The target is a polymerase nucleotidyl transferase domain-containing protein from Candidatus Marsarchaeota: MEPLRTLKTLKAWRSLVDTIKTELKEHFEEMYVYGSVLTGRLTGSSDIDVILVCTNCNVTQAKIMAYQIIEKKIGYENSLLFDITVIKYENKHKPPYLWLLKGAQRIF

The starting binder is a 116-residue nanobody: EVQLVESGGGLVQPGRSLTLSCAASGFAGPPTNMGWYRQAPGKQRELVAAIYIKVIDYADSVKGRFTISRDNAKNSIYLQMNSLRPEDTALYYCAAREGFDGPLYWGQGTQVTVSS

The predicted pose of the binder on its target:
Amino acid sequence: MEPLRTLKTLKAWRSLVDTIKTELKEHFEEMYVYGSVLTGRLTGSSDIDVILVCTNCNVTQAKIMAYQIIEKKIGYENSLLFDITVIKYENKHKPPYLWLLKGAQRIF
Amino acid sequence: EVQLVESGGGLVQPGRSLTLSCAASGFAGPPTNMGWYRQAPGKQRELVAAIYIKVIDYADSVKGRFTISRDNAKNSIYLQMNSLRPEDTALYYCAAREGFDGPLYWGQGTQVTVSS
Repeated sequence: MEPLRTLKTLKAWRSLVDTIKTELKEHFEEMYVYGSVLTGRLTGSSDIDVILVCTNCNVTQAKIMAYQIIEKKIGYENSLLFDITVIKYENKHKPPYLWLLKGAQRIF
Repeated sequence: EVQLVESGGGLVQPGRSLTLSCAASGFAGPPTNMGWYRQAPGKQRELVAAIYIKVIDYADSVKGRFTISRDNAKNSIYLQMNSLRPEDTALYYCAAREGFDGPLYWGQGTQVTVSS
């Protein structure tokens, strides 16, 4: 069933992240995963919540580039599972990211 | 054969609303990048709103007034146009790209006219 397939894919989120992280590292300084995939409170509407950190970028264009990399590596359907937020390095020490990153898993 | 079919254009008074629809068919896989462009007489075609996966981009002139949305089950996008102004008068085109490197396709356009 489609909901069971989505949930199974979300439980395997580390495999998806491992597939995309090498190319993302070429363009971003840091990558974090947070939210429900870490707590295990997954539903069919859950996302793989990601923060990508850049130093000198246009955050909108960087977000587009991140989704282009993700779509290329794992396909359109799996890319819809990702909720990408790009922040500049200077903002990681300010709310809300100050608090979000304390509970996040750093990927690189 | 790829087709993009726009609908929902018309003549409306300033301050009113319209919803544009674009249905995509004939793509081998879902078009991942879709958007609305417009062209007024004597002007260049300009982006109005685009959606790529979960990234949405708007022209500055329409931010806060227009909303793009997508129905993946119907391969369709919509443009909710609120607080319409005479300068929004244009031929509105749907555009779509299949996949990362696929060709760009255009619809025939639907006319929006905002006038008293």

Numbering is sequential along each chain, not by an antibody scheme. The target site is mostly helical, with Ile64, Tyr67, Tyr76 and Leu80 offering nonpolar surface among the polar Lys63, Gln68, Glu71 and Ser79, and Asp47 on a nearby loop.

The nanobody starts with CDR2 residues Tyr52, Ile53, Lys54 and Val55 gathered around target Tyr67. Its Pro30, Thr32 and Asn72 meet target Tyr76, and its Phe100 rests on target Gln68. All structures and binding effects here come from a prediction model, so they are plausible guesses rather than measurements. Each step modifies the parent sequence, meaning the best design so far.

## Step 1: F100Y and L104A

Together, F100Y and L104A in CDR3 are predicted to improve binding, and both are kept. Tyr100 retains phenylalanine's contact with target Gln68 and also reaches Ile64, while position 104 has no stable contact before or after. The wider packing may explain the gain, but neither substitution is tested alone.

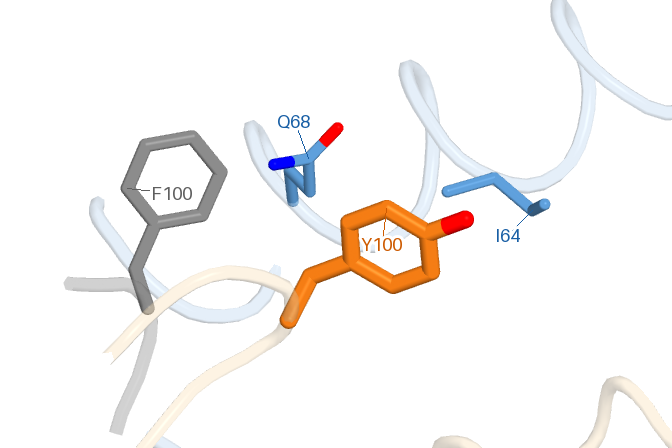
F100Y near target Ile64 and Gln68, with the old binder overlaid on the new pose (old side chain gray, new orange, target blue). These views use one predicted model apiece and draw its polar contacts as dashes; some don't hold up in repeat predictions, and the text doesn't count them.

## Step 2: I53L

I53L in CDR2 ranks lower and is dropped. Isoleucine lies against target Tyr67, Glu71, Tyr76 and Ser79, whereas leucine keeps only the tyrosines. Binder Asn72 loses its hydrogen bond to target Tyr76, although Lys54 gains one to the target's Phe82 backbone. Moving the side-chain branch probably spoils the fit.

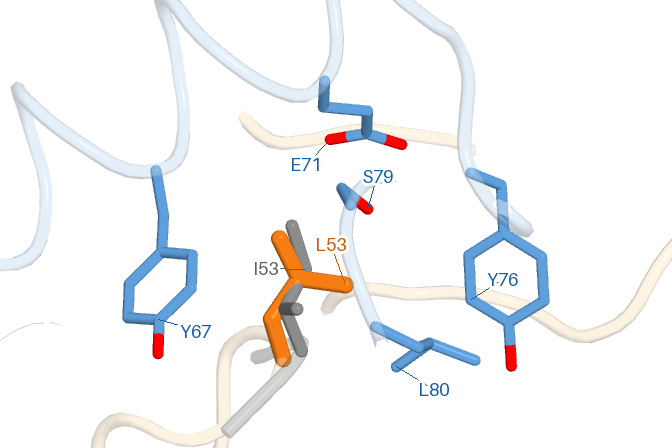
I53L among target Tyr67, Glu71, Tyr76, Ser79 and Leu80.

## Step 3: D57L

D57L in CDR2 is expected to help and joins the parent sequence. Aspartate makes no lasting contact, while leucine grazes target Thr60 and Ile64. A nonpolar side chain plausibly suits the edge of this hydrophobic patch better than a charge.

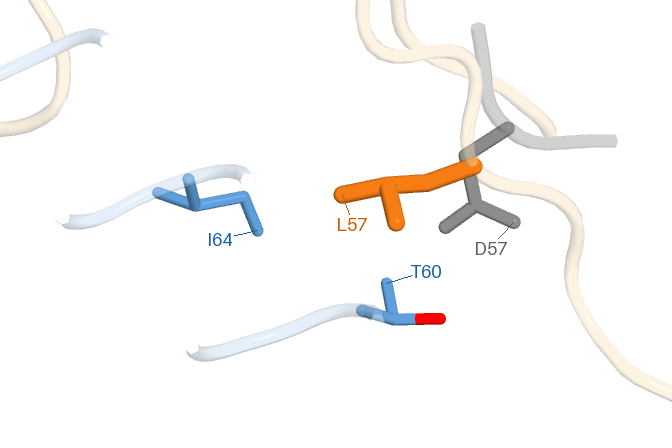
D57L beside target Thr60 and Ile64.

## Step 4: K54I and Y100V

With K54I in CDR2 and Y100V in CDR3, predicted binding is greatly reduced, and the pair is discarded. The variant cannot be placed reliably on the target. In the parent sequence, Lys54 forms a salt bridge with target Asp47 and a hydrogen bond to the Leu80 backbone. Isoleucine can make neither, and valine has less reach than Tyr100, so both substitutions may contribute.

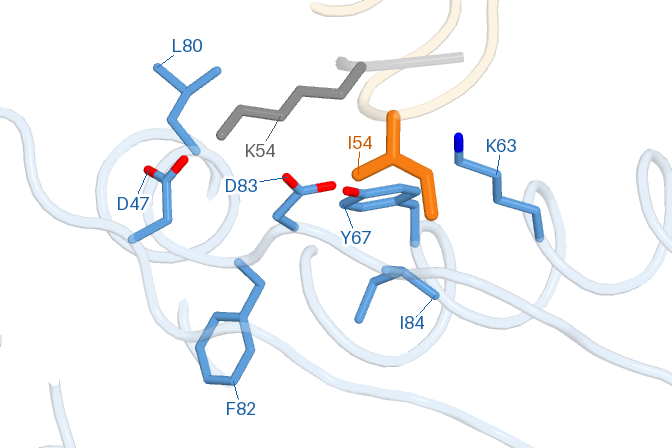
K54I overlaid on the earlier pose, with target Asp47, Tyr67, Leu80 and their neighbours.

## Step 5: Y52F

Y52F in CDR2 leaves predicted binding about unchanged and is not adopted. The ring still covers target Ile64, Tyr67 and Gln68, but the hydrogen bonds from binder positions 52 and 32 to target Glu71 disappear. This suggests that the ring matters more than its hydroxyl.

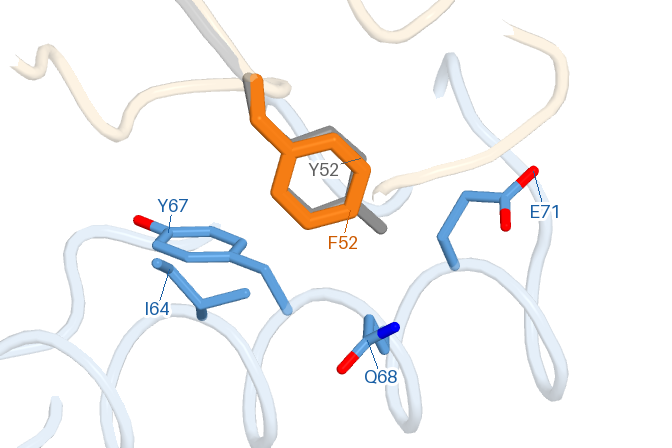
Y52F against target Ile64, Tyr67, Gln68 and Glu71.

## Step 6: N33Y

The CDR1 variant N33Y is expected to be a stronger binder and becomes the parent sequence. Neither residue consistently touches the target, but binder Asp101 gains a hydrogen bond to target Gln68. The effect may be indirect, with the bulky ring helping to position CDR3.

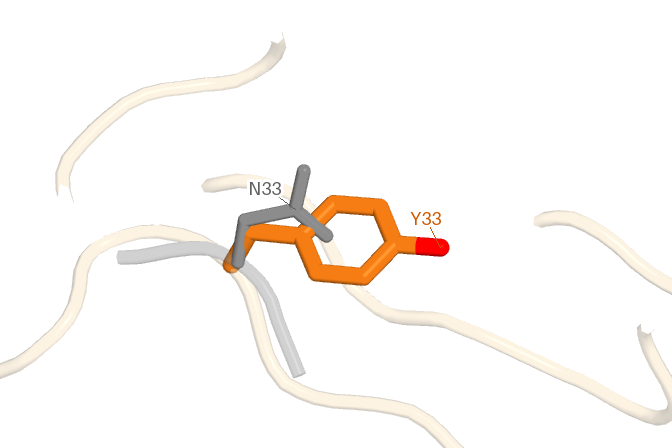
N33Y, with no target residue close enough to draw.

## Step 7: T32V and Y52E

T32V in CDR1 with Y52E in CDR2 is predicted to impair binding severely, and neither is kept. No dependable pose emerges. Both original residues donate hydrogen bonds to target Glu71. Valine lacks the hydroxyl, and glutamate replaces a packed ring with a charge that Glu71 may repel.

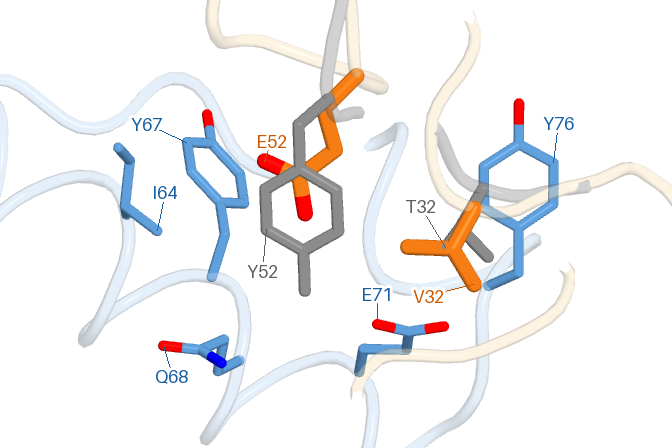
T32V and Y52E overlaid on the earlier pose, with target Ile64, Tyr67, Gln68, Glu71 and Tyr76.

## Step 8: P31Y and K54F

Combining P31Y in CDR1 with K54F in CDR2 ranks far lower, so the parent sequence stands. The variant's placement is uncertain. Pro31 only brushes target Tyr76, making the loss of lysine's polar bonds the likelier cause, though a bulky Tyr31 could also interfere.

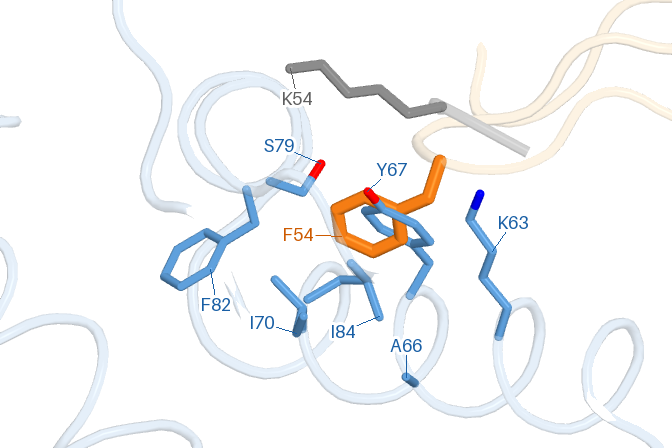
K54F overlaid on the earlier pose, with target Lys63, Tyr67, Phe82 and their neighbours.

## Step 9: Y52H and L57Q

The CDR2 pair Y52H and L57Q is expected to hurt badly and is rejected. His52 keeps target Ile64 but loses Tyr67, Gln68 and the bond to Glu71. Gln57 only skims target Gln61 and Ile64, where leucine packs against the latter. Binder Thr32 and Ile53 also shed contacts, suggesting a general loosening.

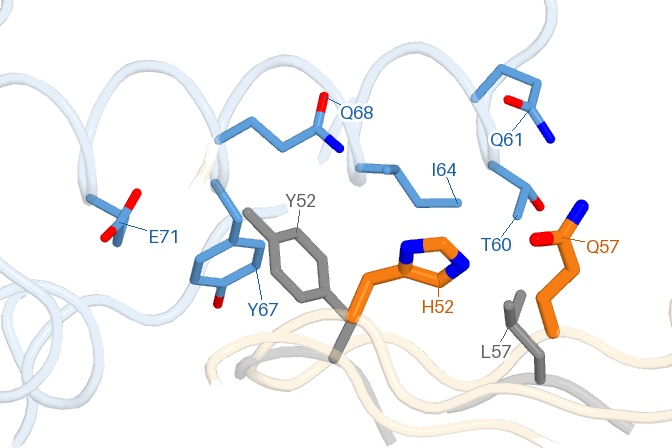
Y52H and L57Q with target Thr60, Gln61, Ile64, Tyr67, Gln68 and Glu71.

## Step 10: P31M

P31M in CDR1 ranks about level and is not carried forward. Methionine gives up proline's faint contact with target Tyr76, and binder Asn72 loses its hydrogen bond to that residue. Neither interaction appears essential.

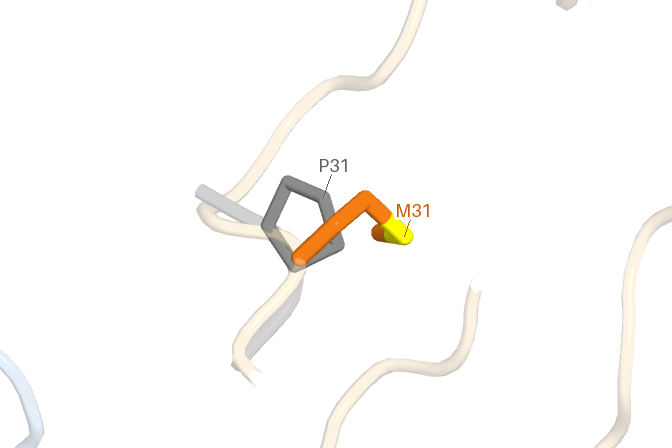
P31M, with no target residue near enough to show.

## Step 11: L57K

L57K in CDR2 is expected to give a weaker binder, so leucine stays. Leu57 rests on target Ile64, while lysine finds no steady partner. Both charges tried here rank below leucine, which points to nonpolar packing as the useful property.

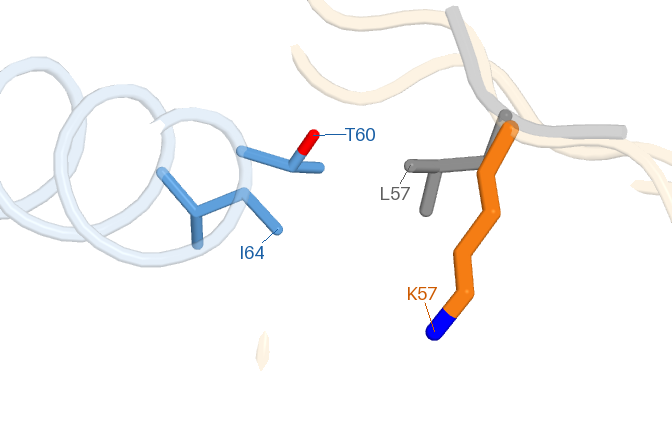
L57K beside target Thr60 and Ile64.

## Step 12: Y52F and Y100R

Predicted binding is sharply reduced by Y52F in CDR2 with Y100R in CDR3, and both are dropped. Phe52 preserves the ring's packing, but Arg100 loses target Ile64 and hardly reaches Gln68. Hydrogen bonds to target Glu71 vanish, as does the one from binder Asp101 to Gln68. Since Y52F alone is neutral in an earlier background, arginine is the main suspect.

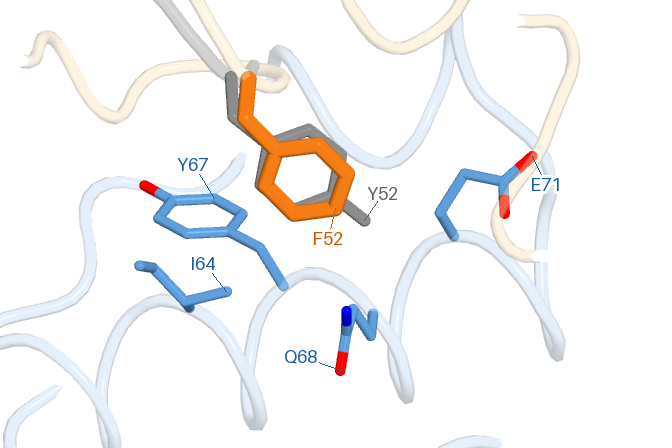
Y52F with target Ile64, Tyr67, Gln68 and Glu71.

## Step 13: I53L

On the updated parent sequence, I53L ranks far lower and is again discarded. Leucine keeps four of isoleucine's target partners but loses Glu71. Binder Lys54 also stops packing against target Leu80, and binder Asn72 loses its bond to Tyr76. Shape seems to matter beyond hydrophobicity.

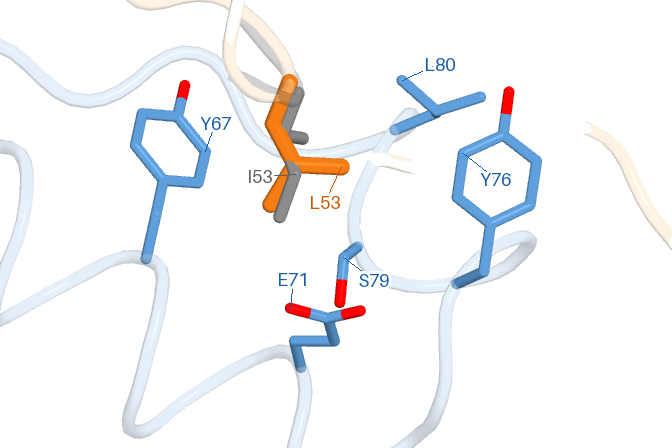
I53L surrounded by target Tyr67, Glu71, Tyr76, Ser79 and Leu80.

## Step 14: I53N

I53N in CDR2 is predicted to impair binding greatly and is not kept. Without a trustworthy pose, the new contacts are unknown. A polar amide is probably costly to bury where isoleucine sits among target Tyr67, Tyr76 and Leu80.

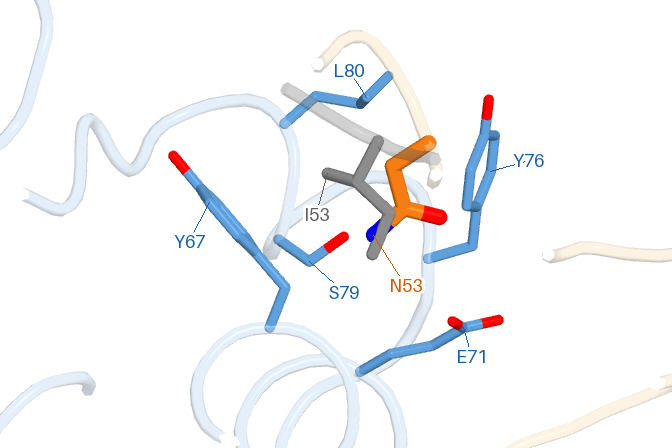
I53N with target Tyr67, Glu71, Tyr76, Ser79 and Leu80.

## Step 15: T32S and G99S

With T32S in CDR1 and G99S in CDR3, predicted binding is improved, and both enter the parent sequence. Ser32 keeps the hydrogen bond to target Glu71 and the contact with Tyr76, but no longer packs against Glu71. Ser99, like glycine, only grazes that glutamate. These contacts do not explain the gain or show which substitution provides it.

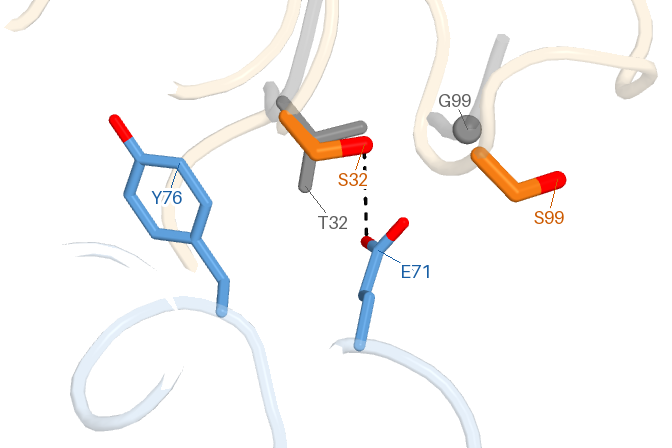
T32S and G99S near target Glu71 and Tyr76.

## Step 16: Y52H

Y52H alone is expected to make a much weaker binder, so tyrosine remains. Histidine touches target Tyr67 and Gln68 but loses Ile64 and the hydrogen bonds to Glu71 and the Gln68 backbone. Given that phenylalanine is tolerated earlier, the smaller, more polar ring probably covers this helix too poorly.

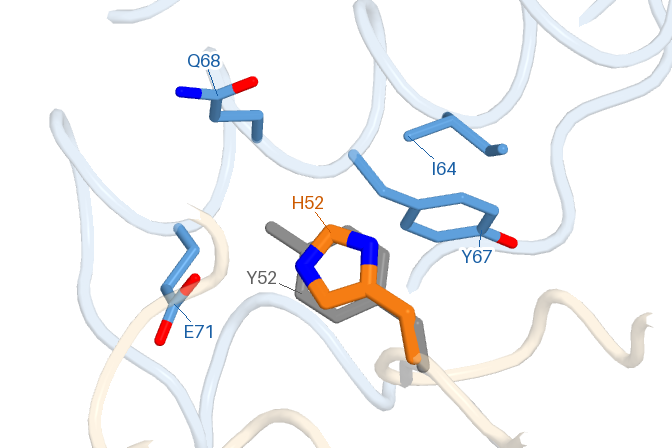
Y52H against target Ile64, Tyr67, Gln68 and Glu71.

## Step 17: I56T

Predicted binding is essentially unchanged by I56T in CDR2, and the parent sequence is retained. Neither side chain engages the target steadily, which likely explains the tolerance.

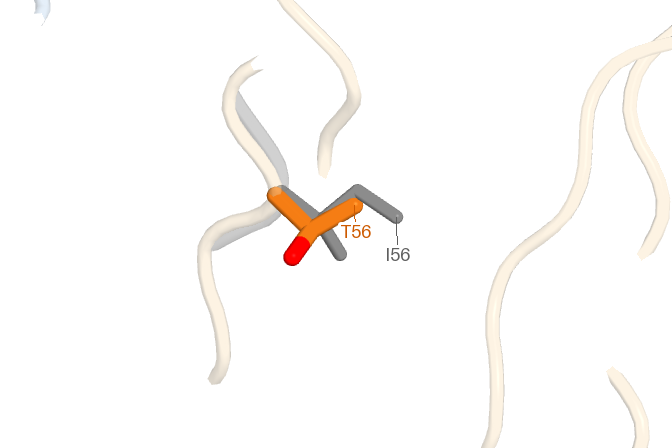
I56T, with no target residue within drawing range.

## Step 18: K54M

K54M in CDR2 is expected to hurt severely and is rejected. No reliable pose is found. Methionine resembles lysine in length and flexibility but lacks its charged tip, suggesting that the bonds to target Asp47 and the Leu80 backbone anchor the loop.

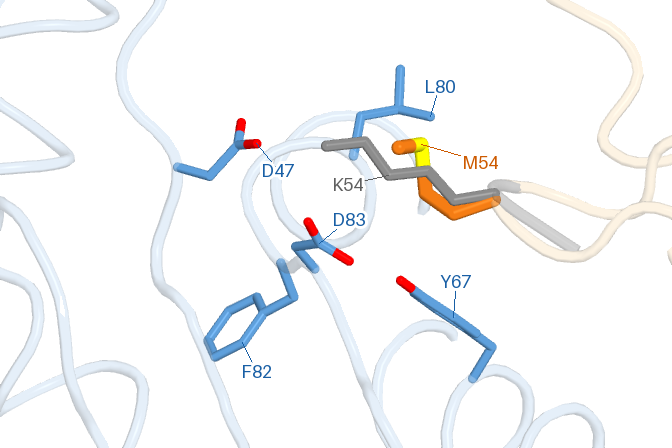
K54M with target Asp47, Tyr67, Leu80, Phe82 and Asp83.

## Step 19: P30S

P30S in CDR1 ranks about the same and is not adopted. Serine lies against target Tyr76 as proline does, so this contact apparently does not require proline's ring.

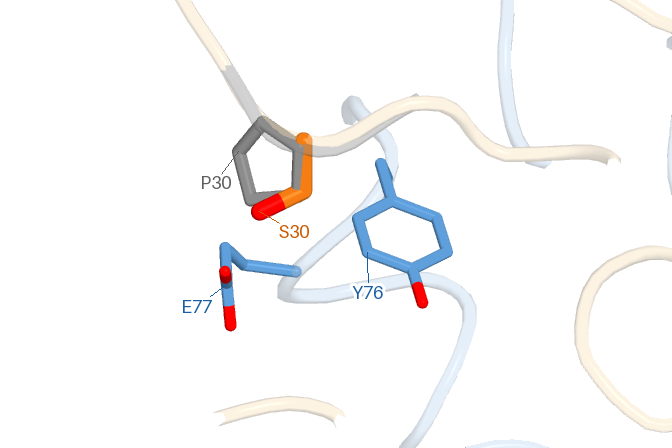
P30S beside target Tyr76 and Glu77.

## The resulting design

The best design overall comes from step 15: EVQLVESGGGLVQPGRSLTLSCAASGFAGPPSYMGWYRQAPGKQRELVAAIYIKVILYADSVKGRFTISRDNAKNSIYLQMNSLRPEDTALYYCAARESYDGPAYWGQGTQVTVSS

It carries T32S, N33Y, D57L, G99S, F100Y and L104A. It is expected to be a far stronger binder than the starting nanobody, and its interface is predicted with confidence.

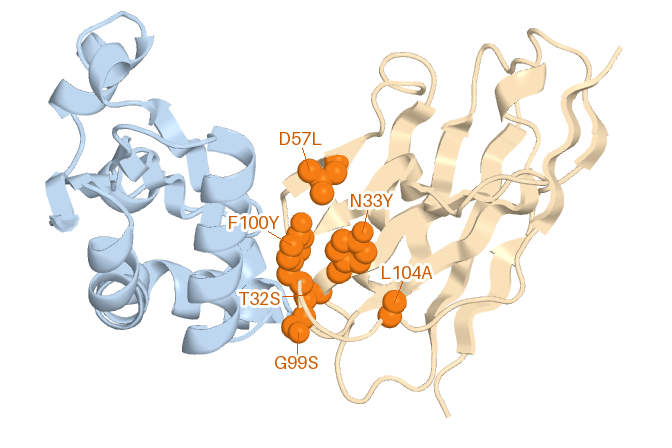
The final complex, with the target pale blue, the binder pale orange and the substituted side chains as orange spheres.

The predictions favor a binder centred on CDR2. Position 52 suits tyrosine or phenylalanine, spanning target Ile64, Tyr67 and Gln68. Position 53 prefers isoleucine between target Tyr67 and Tyr76, and position 54 prefers lysine, reaching target Asp47 and the Leu80 backbone. Binder Val55 packs alongside them but is never varied.

Around this core, the favored design places Leu57 and Tyr100 against target Ile64 and a small hydroxyl side chain at position 32 toward target Glu71. Binder Tyr33 seems to help indirectly, while positions 30, 31 and 56 each tolerate a single substitution. The predictions argue against removing the charge at 54, using leucine or asparagine at 53, placing histidine at 52, or putting a charge at 57. Glutamate at 52 and valine or arginine at 100 also look unfavorable, though they appear only in paired substitutions.